The target was a KTSC domain-containing protein from Betaproteobacteria.

Target sequence: MTVRTFTTGRLRKADYDPASRQLDLHFDGGTVLAYAHVPEEVFRRLCTAPNAATYWEDRIAEEYPKARPRKPGAEGAGGKTLRDLFGGEDEPGTGNP

Starting nanobody (both chains numbered sequentially): QVQLVESGGGSVQPGGSLRLSCVVSGYTSSINETGWFRQVPGKGLEWVSGIETGDGNTYYADSVKGRFTISQDNAKNTVYLQMNSLKPEDTAMYYCAALEILEGGYGYTLYWGKGTQVTVSS

Co-folded model of the target and the binder:
């Protein structure tokens, strides 16, 4: 798993799995969207873009099929509980308010 | 925009009881689950309990089963956590959280309250 955080703009974190080629994007306000079949080069370009949210809008949002975020309901088995979001993932600092 | 406001925290002695409230406001018809997390300073968030908005199904962490009860009043958009038989290890900041699962599961939004402090001390 490869993770990049952004300090400004709407897009706050990009979580990319090179093996599955799935990209999960975390936005301010708590929204998470996921995309399938994203090449690693596209992830790297997102990470280095002058404005990551603009890059997402222009190059990712309409170019790649949507996927289910890895949390919750990663396999579509009805992971509807808040427990599944935080079962085993810890991050330094506070959660998103 | 969805907003969550917790209340009902305070200080009690071990064995005491508290009832937390979480008022959910804004566009709430899309909320699938509301629940409670807690955090001790310097530790990670711990999930405590959740309730599904539609079915009313409830879920509890093993550490609180039999002592805590989550409930909802959908007419008031309020979720409650009744905490009985409180122990010093229950001391934490308690956060209400609400989950909206987006179209077909192709995304979600997680909303947080600002928290209410619960202190259990002998």
């Amino acid at each position: 798993m490869t993770v990049r955080t952004f300090t400004t703009g709407r897009l706050r974190k990009a979580d990319y799995d090179p093996a599955s080629r799935q990209l999960d994007l975390h936005f301010d306000g708590g929204t998470v969207l996921a995309y399938a079949h994203v090449p690693e080069e596209v992830f790297r370009r997102l990470c280095t873009a002058p404005n990551a949210a603009t890059y997402w809008e222009d190059r990712i949002a309409e170019e790649y099929p949507k996927a289910r975020p890895r949390k919750p309901g990663a396999e579509g088995a009805g992971g509807k509980t808040l427990r599944d979001l935080f079962g085993g993932e810890d991050e330094p600092g506070t959660g998103n308010p | 925009q969805v907003q969550l406001v917790e209340s009902g925290g305070g200080s009690v002695q071990p064995g005491g009881s508290l009832r937390l409230s979480c008022v959910v406001s804004g566009y709430t018809s899309s909320i699938n689950e509301t629940g409670w997390f807690r955090q001790v300073p310097g530790k990670g968030l711990e999930w405590v309990s959740g309730i599904e908005t539609g079915d009313g199904n409830t879920y509890y962490a093993d550490s609180v089963k039999g002592r805590f009860t989550i409930s909802q009043d959908n007419a008031k958009n309020t979720v409650y956590l009744q905490m009985n038989s409180l122990k010093p290890e229950d001391t934490a900041m308690y956060y209400c959280a609400a989950l909206e699962i987006l179209e077909g599961g192709y995304g979600y939004t997680l909303y947080w309250g600002k928290g209410t402090q619960v202190t259990v001390s002998s």

All structures and effects on binding described here were computed by a model, not measured at the bench.

## Candidate 1

The starting nanobody received alanine in place of Glu33, methionine in place of Leu99, tryptophan in place of Tyr106 and valine in place of Leu110. Predicted affinity fell sharply. Glu33 had hydrogen-bonded to the backbone of target Thr81 and Leu82, which an alanine side chain cannot do, and the other replaced residues had all packed against the target. With no reliable complex modelled, the loss could not be assigned to one substitution.

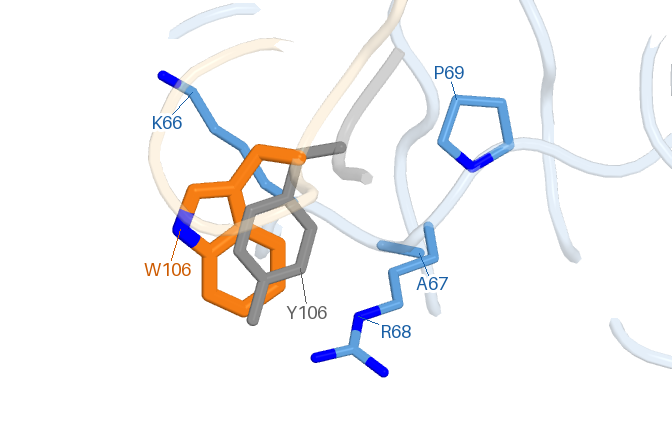
Tryptophan in place of Tyr106 beside target Lys66 to Pro69, with the old side chain gray, the new one orange and target residues blue. Dashes in these pictures mark polar contacts in a single prediction; the description keeps to bonds found in a majority of the models.

## Candidate 2

With aspartate in place of Tyr106, in CDR3, the nanobody was predicted to bind far worse. The tyrosine had lain against target Lys66, Ala67 and Arg68, and no dependable pose remained without it. Although that stretch is positively charged, the result suggested that nonpolar packing mattered more there than an opposite charge.

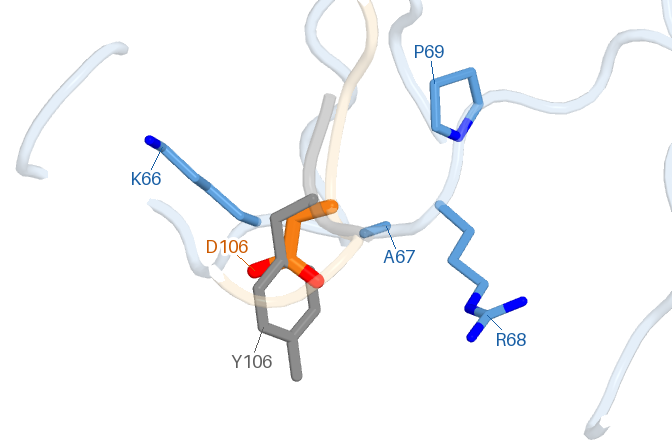
Aspartate in place of Tyr106, with target Lys66 to Pro69.

## Candidate 3

This candidate had aspartate in place of Glu33 and isoleucine in place of Thr34, both in CDR1. Predicted affinity was essentially unchanged, so the starting design stayed. Asp33 kept the backbone hydrogen bond to target Leu82 and lost the one to Thr81, while the binder's Asn32 gained one to the backbone of target Lys80. Position 34 only grazed target Leu82 with either side chain.

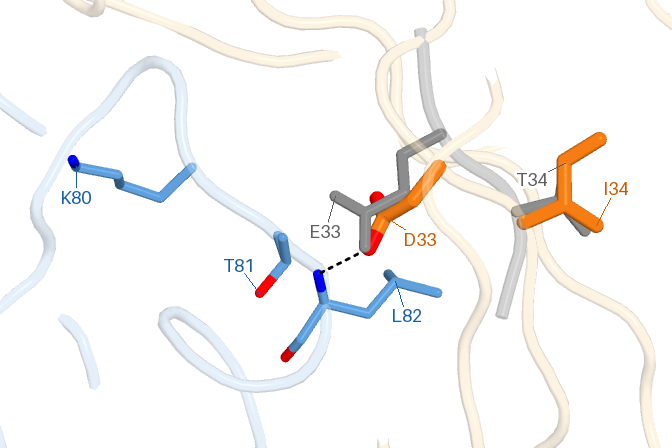
Aspartate at 33 and isoleucine at 34, with target Lys80, Thr81 and Leu82.

## Candidate 4

Tyrosine in place of Leu102 and histidine in place of Glu103 were predicted to weaken binding. Tyr102 packed on target Thr31 and Leu33, which the leucine had only brushed, and neither residue at 103 made lasting contact. The added packing did not explain the decline.

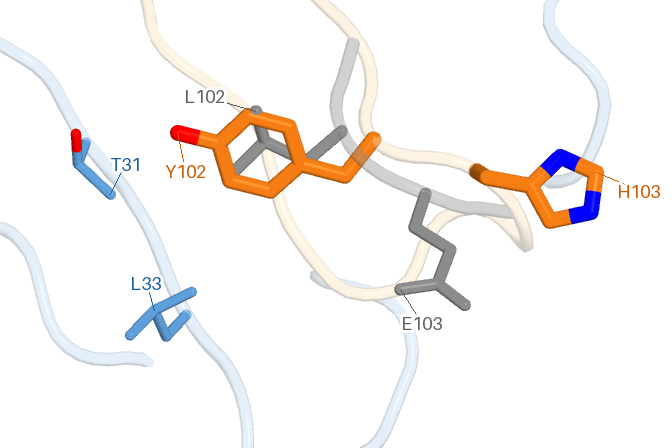
Tyrosine at 102 and histidine at 103, with target Thr31 and Leu33.

## Candidate 5

The substitutions were glutamine in place of Glu33, tyrosine in place of Ala97, tryptophan in place of Leu99 and phenylalanine in place of Tyr108. Predicted affinity decreased steeply, and the complex could not be modelled with confidence. Ala97 and Leu99 had both faced target Leu82, so larger rings may have crowded it. The changes to Glu33 and to Tyr108, which had packed on target Val32, Pro69, Pro72 and Leu85, could also have contributed.

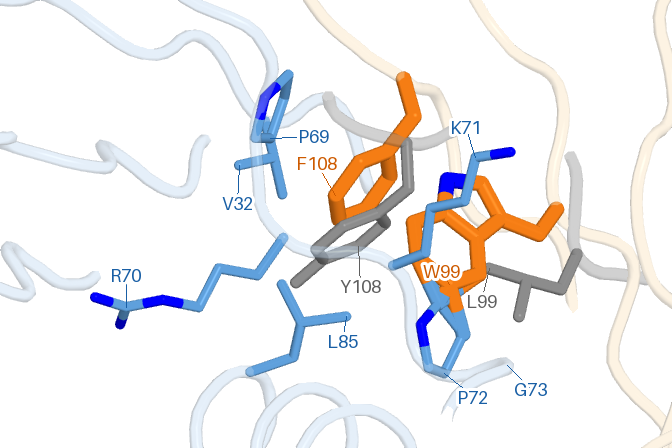
Phenylalanine at 108 and tryptophan at 99, with target Val32, Pro69 to Gly73 and Leu85.

## Candidate 6

Aspartate in place of Glu33 was tried alone. Predicted affinity rose, and this became the best design so far. Asp33 packed on target Thr81 and Leu82 and hydrogen-bonded to the Leu82 backbone. The binder's Asn32 again reached the backbone of target Lys80, while its Gly104 lost a bond to target Arg68. The shorter acid probably let CDR1 sit more comfortably against this segment. Comparison with candidate 3 suggested that Ile34 had offset the gain there.

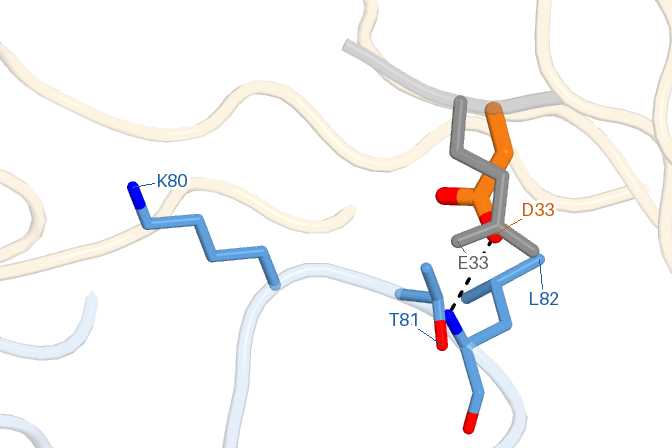
Aspartate in place of Glu33, with target Lys80, Thr81 and Leu82.

## Candidate 7

Methionine in place of Gly35 was added to the Asp33 design, and predicted affinity decreased. The glycine had sat at the edge of target Leu82, whereas the methionine packed on target Lys71 and Pro72 in a shifted pose. Asp33 gained a salt bridge to target Lys71, but both it and the binder's Asn32 lost their hydrogen bonds to the target backbone. The original arrangement apparently had no room for a long side chain here.

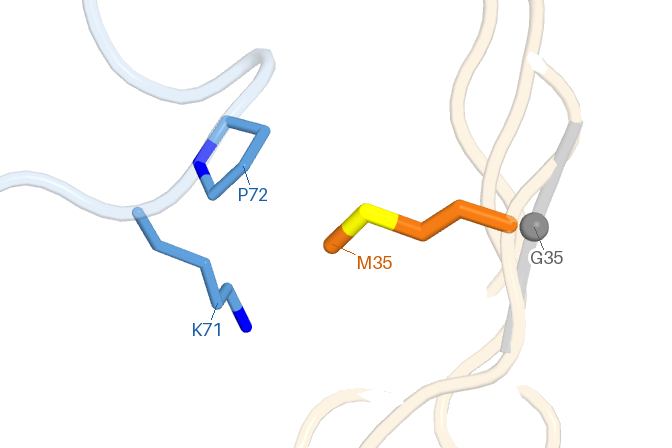
Methionine in place of Gly35 near target Lys71 and Pro72, with the old binder laid onto the new pose.

## Candidate 8

A candidate with proline in place of Thr34 and arginine in place of Gly105 was predicted to bind much worse. Arg105 brought a positive charge close to target Arg68, which the glycine had only skimmed, and Pro34 made no stable contact. The pose moved, and the binder's Asn32 and Asp33 lost their bonds to the target backbone. Charge repulsion and a CDR1 backbone constrained by proline were both plausible causes.

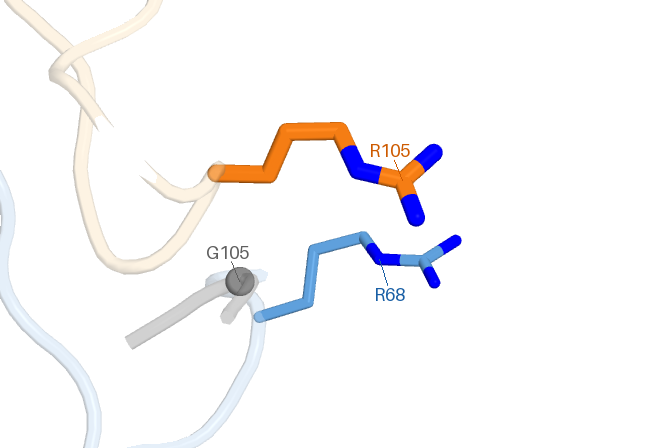
Arginine in place of Gly105 near target Arg68, with the old binder laid onto the new pose.

## Candidate 9

With tryptophan in place of Asp33 and arginine in place of Tyr108, predicted affinity fell a long way. No credible pose emerged. Tryptophan lacked the small acidic group that had bonded to the target backbone, and arginine put a charge where the tyrosine had covered nonpolar target residues Val32, Pro69, Leu85 and Phe86. Either could have been enough.

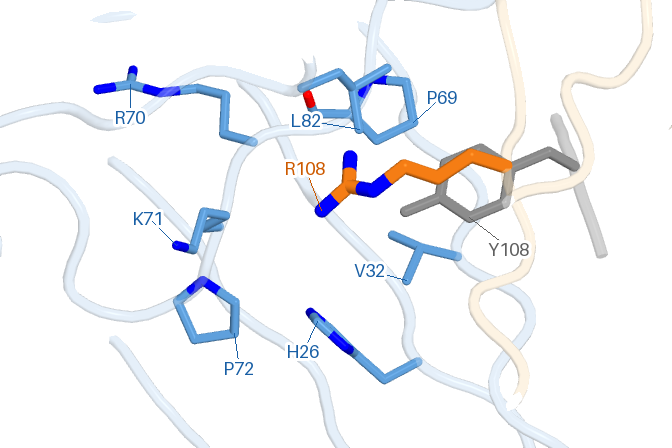
Arginine in place of Tyr108, with target residues including Val32, Pro69 and Leu82.

## Candidate 10

Next came isoleucine in place of Asp33, methionine in place of Leu99, valine in place of Leu102 and isoleucine in place of Tyr108. Together they were predicted to weaken binding severely, leaving the pose uncertain. The isoleucine side chain at 33 could not accept a hydrogen bond, and the one at 108 offered less surface than a ring. Leu99 had also packed on target Thr81, Leu82 and Leu85, so several contacts were at stake at once.

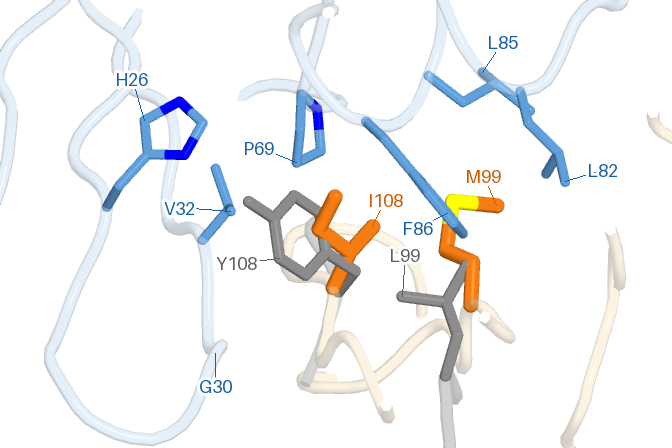
Isoleucine at 108 and methionine at 99, with target residues including Val32, Leu82, Leu85 and Phe86.

## Candidate 11

This candidate carried threonine in place of Asp33, leucine in place of Thr34, tryptophan in place of Tyr106 and glutamine in place of Thr109. Predicted affinity dropped sharply. The substitutions touched contacts with target Thr81 and Leu82, with Lys66 to Arg68, and with Gly30 and Thr31. Without a trustworthy structure, their effects could not be separated.

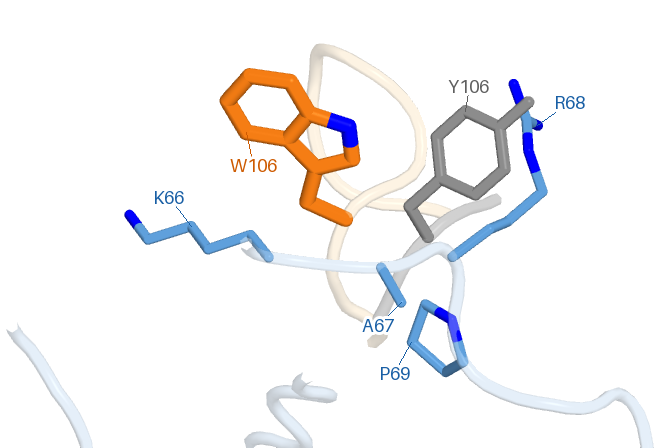
Tryptophan in place of Tyr106, with target Lys66 to Pro69.

## Candidate 12

Glycine in place of Tyr108 caused a large decrease in predicted affinity. The tyrosine had made a backbone-to-backbone hydrogen bond with target Val32 while its ring packed on Val32, Pro69, Leu85 and Phe86. Glycine could in principle keep that bond, yet no convincing pose was found. The ring's packing, and perhaps the greater rigidity of a non-glycine backbone, therefore seemed important.

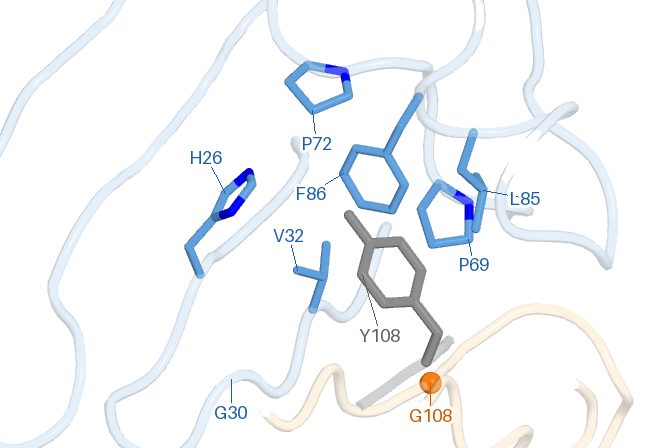
Glycine in place of Tyr108, laid onto the earlier design's pose, with target residues including Val32, Pro69, Leu85 and Phe86.

## Candidate 13

Leucine in place of Tyr106 and alanine in place of Leu110 were predicted to strengthen binding, and both joined Asp33 in the best design so far. Leu106 still packed on target Lys66 and Ala67, though no longer on Arg68. Ala110 kept the backbone hydrogen bond to target Gly30 and the contact with Phe86. The binder's Ala97 now packed on target Leu82, and its Trp112 on Phe86. Smaller nonpolar side chains may have allowed a closer fit, but neither substitution was tested alone.

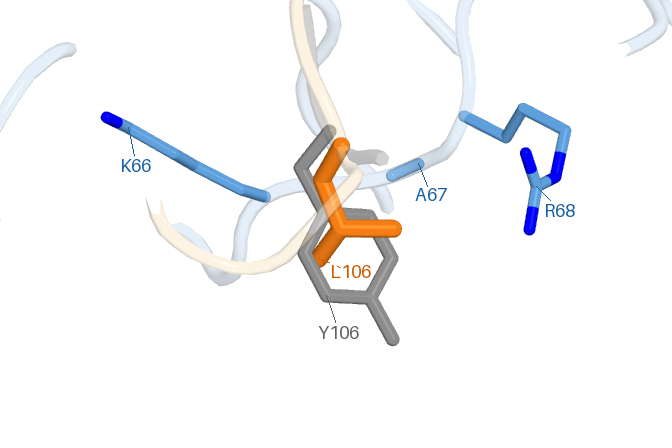
Leucine in place of Tyr106, with target Lys66, Ala67 and Arg68.

## Candidate 14

That design received isoleucine in place of Thr34, isoleucine in place of Thr53, leucine in place of Ile101 and histidine in place of Glu103. Predicted affinity increased, and the whole set was carried forward. His103 packed on target Lys66, where the glutamate had made no lasting contact. Positions 34 and 101 still only brushed target Leu82 and Lys80, respectively, and position 53 in CDR2 stayed out of steady contact. His103 could not be given sole credit, and both it and Ile34 had appeared in earlier candidates that brought no gain.

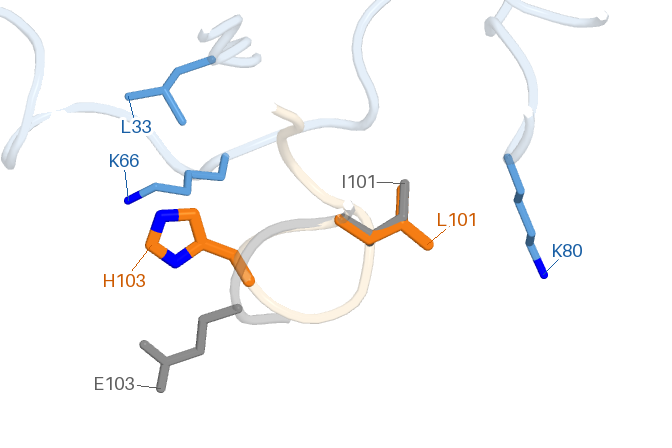
Histidine at 103 and leucine at 101, with target Leu33, Lys66 and Lys80.

## Candidate 15

With leucine in place of Asp33 and glutamate in place of Ile34, the nanobody was predicted to bind far worse. No reliable pose was obtained. The leucine side chain could not hydrogen-bond to the backbone of target Leu82, and moving the acid one position along evidently did not compensate. Glu34 may also have disturbed CDR1 itself.

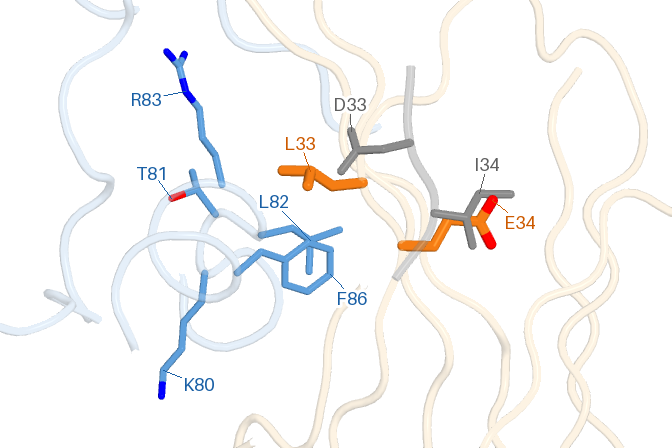
Leucine at 33 and glutamate at 34, with target Lys80 to Arg83 and Phe86.

## Candidate 16

Glutamine in place of Thr109 made predicted affinity fall steeply. The threonine had packed on target Gly30 and Thr31 and hydrogen-bonded to Thr31, between binder residues that paired with the target backbone. Glutamine is also polar, but its greater length probably did not suit this close pairing, and the pose became uncertain. This substitution could by itself have accounted for the loss in candidate 11.

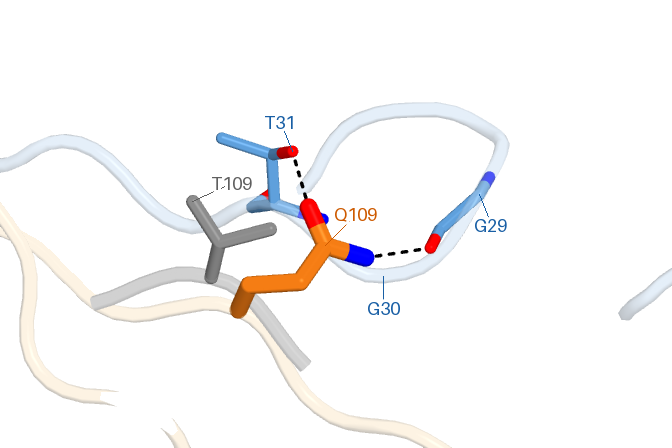
Glutamine in place of Thr109, with target Gly29, Gly30 and Thr31.

## What the predictions favored

The best design overall was candidate 14, which had a confidently modelled interface and was predicted to bind far better than the starting nanobody. It carried Asp33, Ile34, Ile53, Leu101, His103, Leu106 and Ala110.

Final sequence: QVQLVESGGGSVQPGGSLRLSCVVSGYTSSINDIGWFRQVPGKGLEWVSGIEIGDGNTYYADSVKGRFTISQDNAKNTVYLQMNSLKPEDTAMYYCAALELLHGGLGYTAYWGKGTQVTVSS

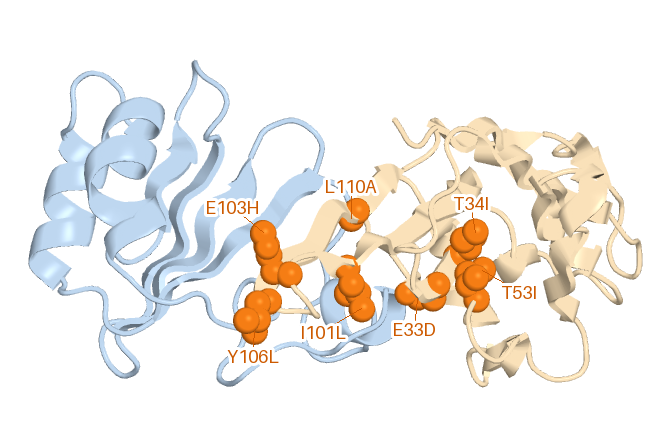
The final complex, with the target pale blue, the binder pale orange and side chains that differ from the start as orange spheres.

The predictions favored a CDR3 that paired backbone to backbone with the target's Gly30 to Val32 strand through positions 108 and 110. Position 108 did best with its tyrosine ring and 109 with a short, hydrogen-bonding threonine, while alanine sufficed at 110. The target's nonpolar helical face of Leu82, Leu85 and Phe86 was covered by the binder's Ala97, Leu99 and Tyr108 and by framework Phe37 and Trp112. In CDR1, a short acid at 33 was preferred, bonding to the backbone of target Leu82 while Asn32 bonded to that of Lys80. Against target Lys66 to Arg68, position 106 suited a nonpolar surface such as leucine or tyrosine.

The clearest things to avoid were methionine at 35, aspartate at 106, glycine at 108 and glutamine at 109, each of which lowered predicted affinity alone. Non-acidic residues at 33, large rings at 97 and 99, proline at 34 and a positive charge beside target Arg68 were also disfavored, though only in combination with other substitutions.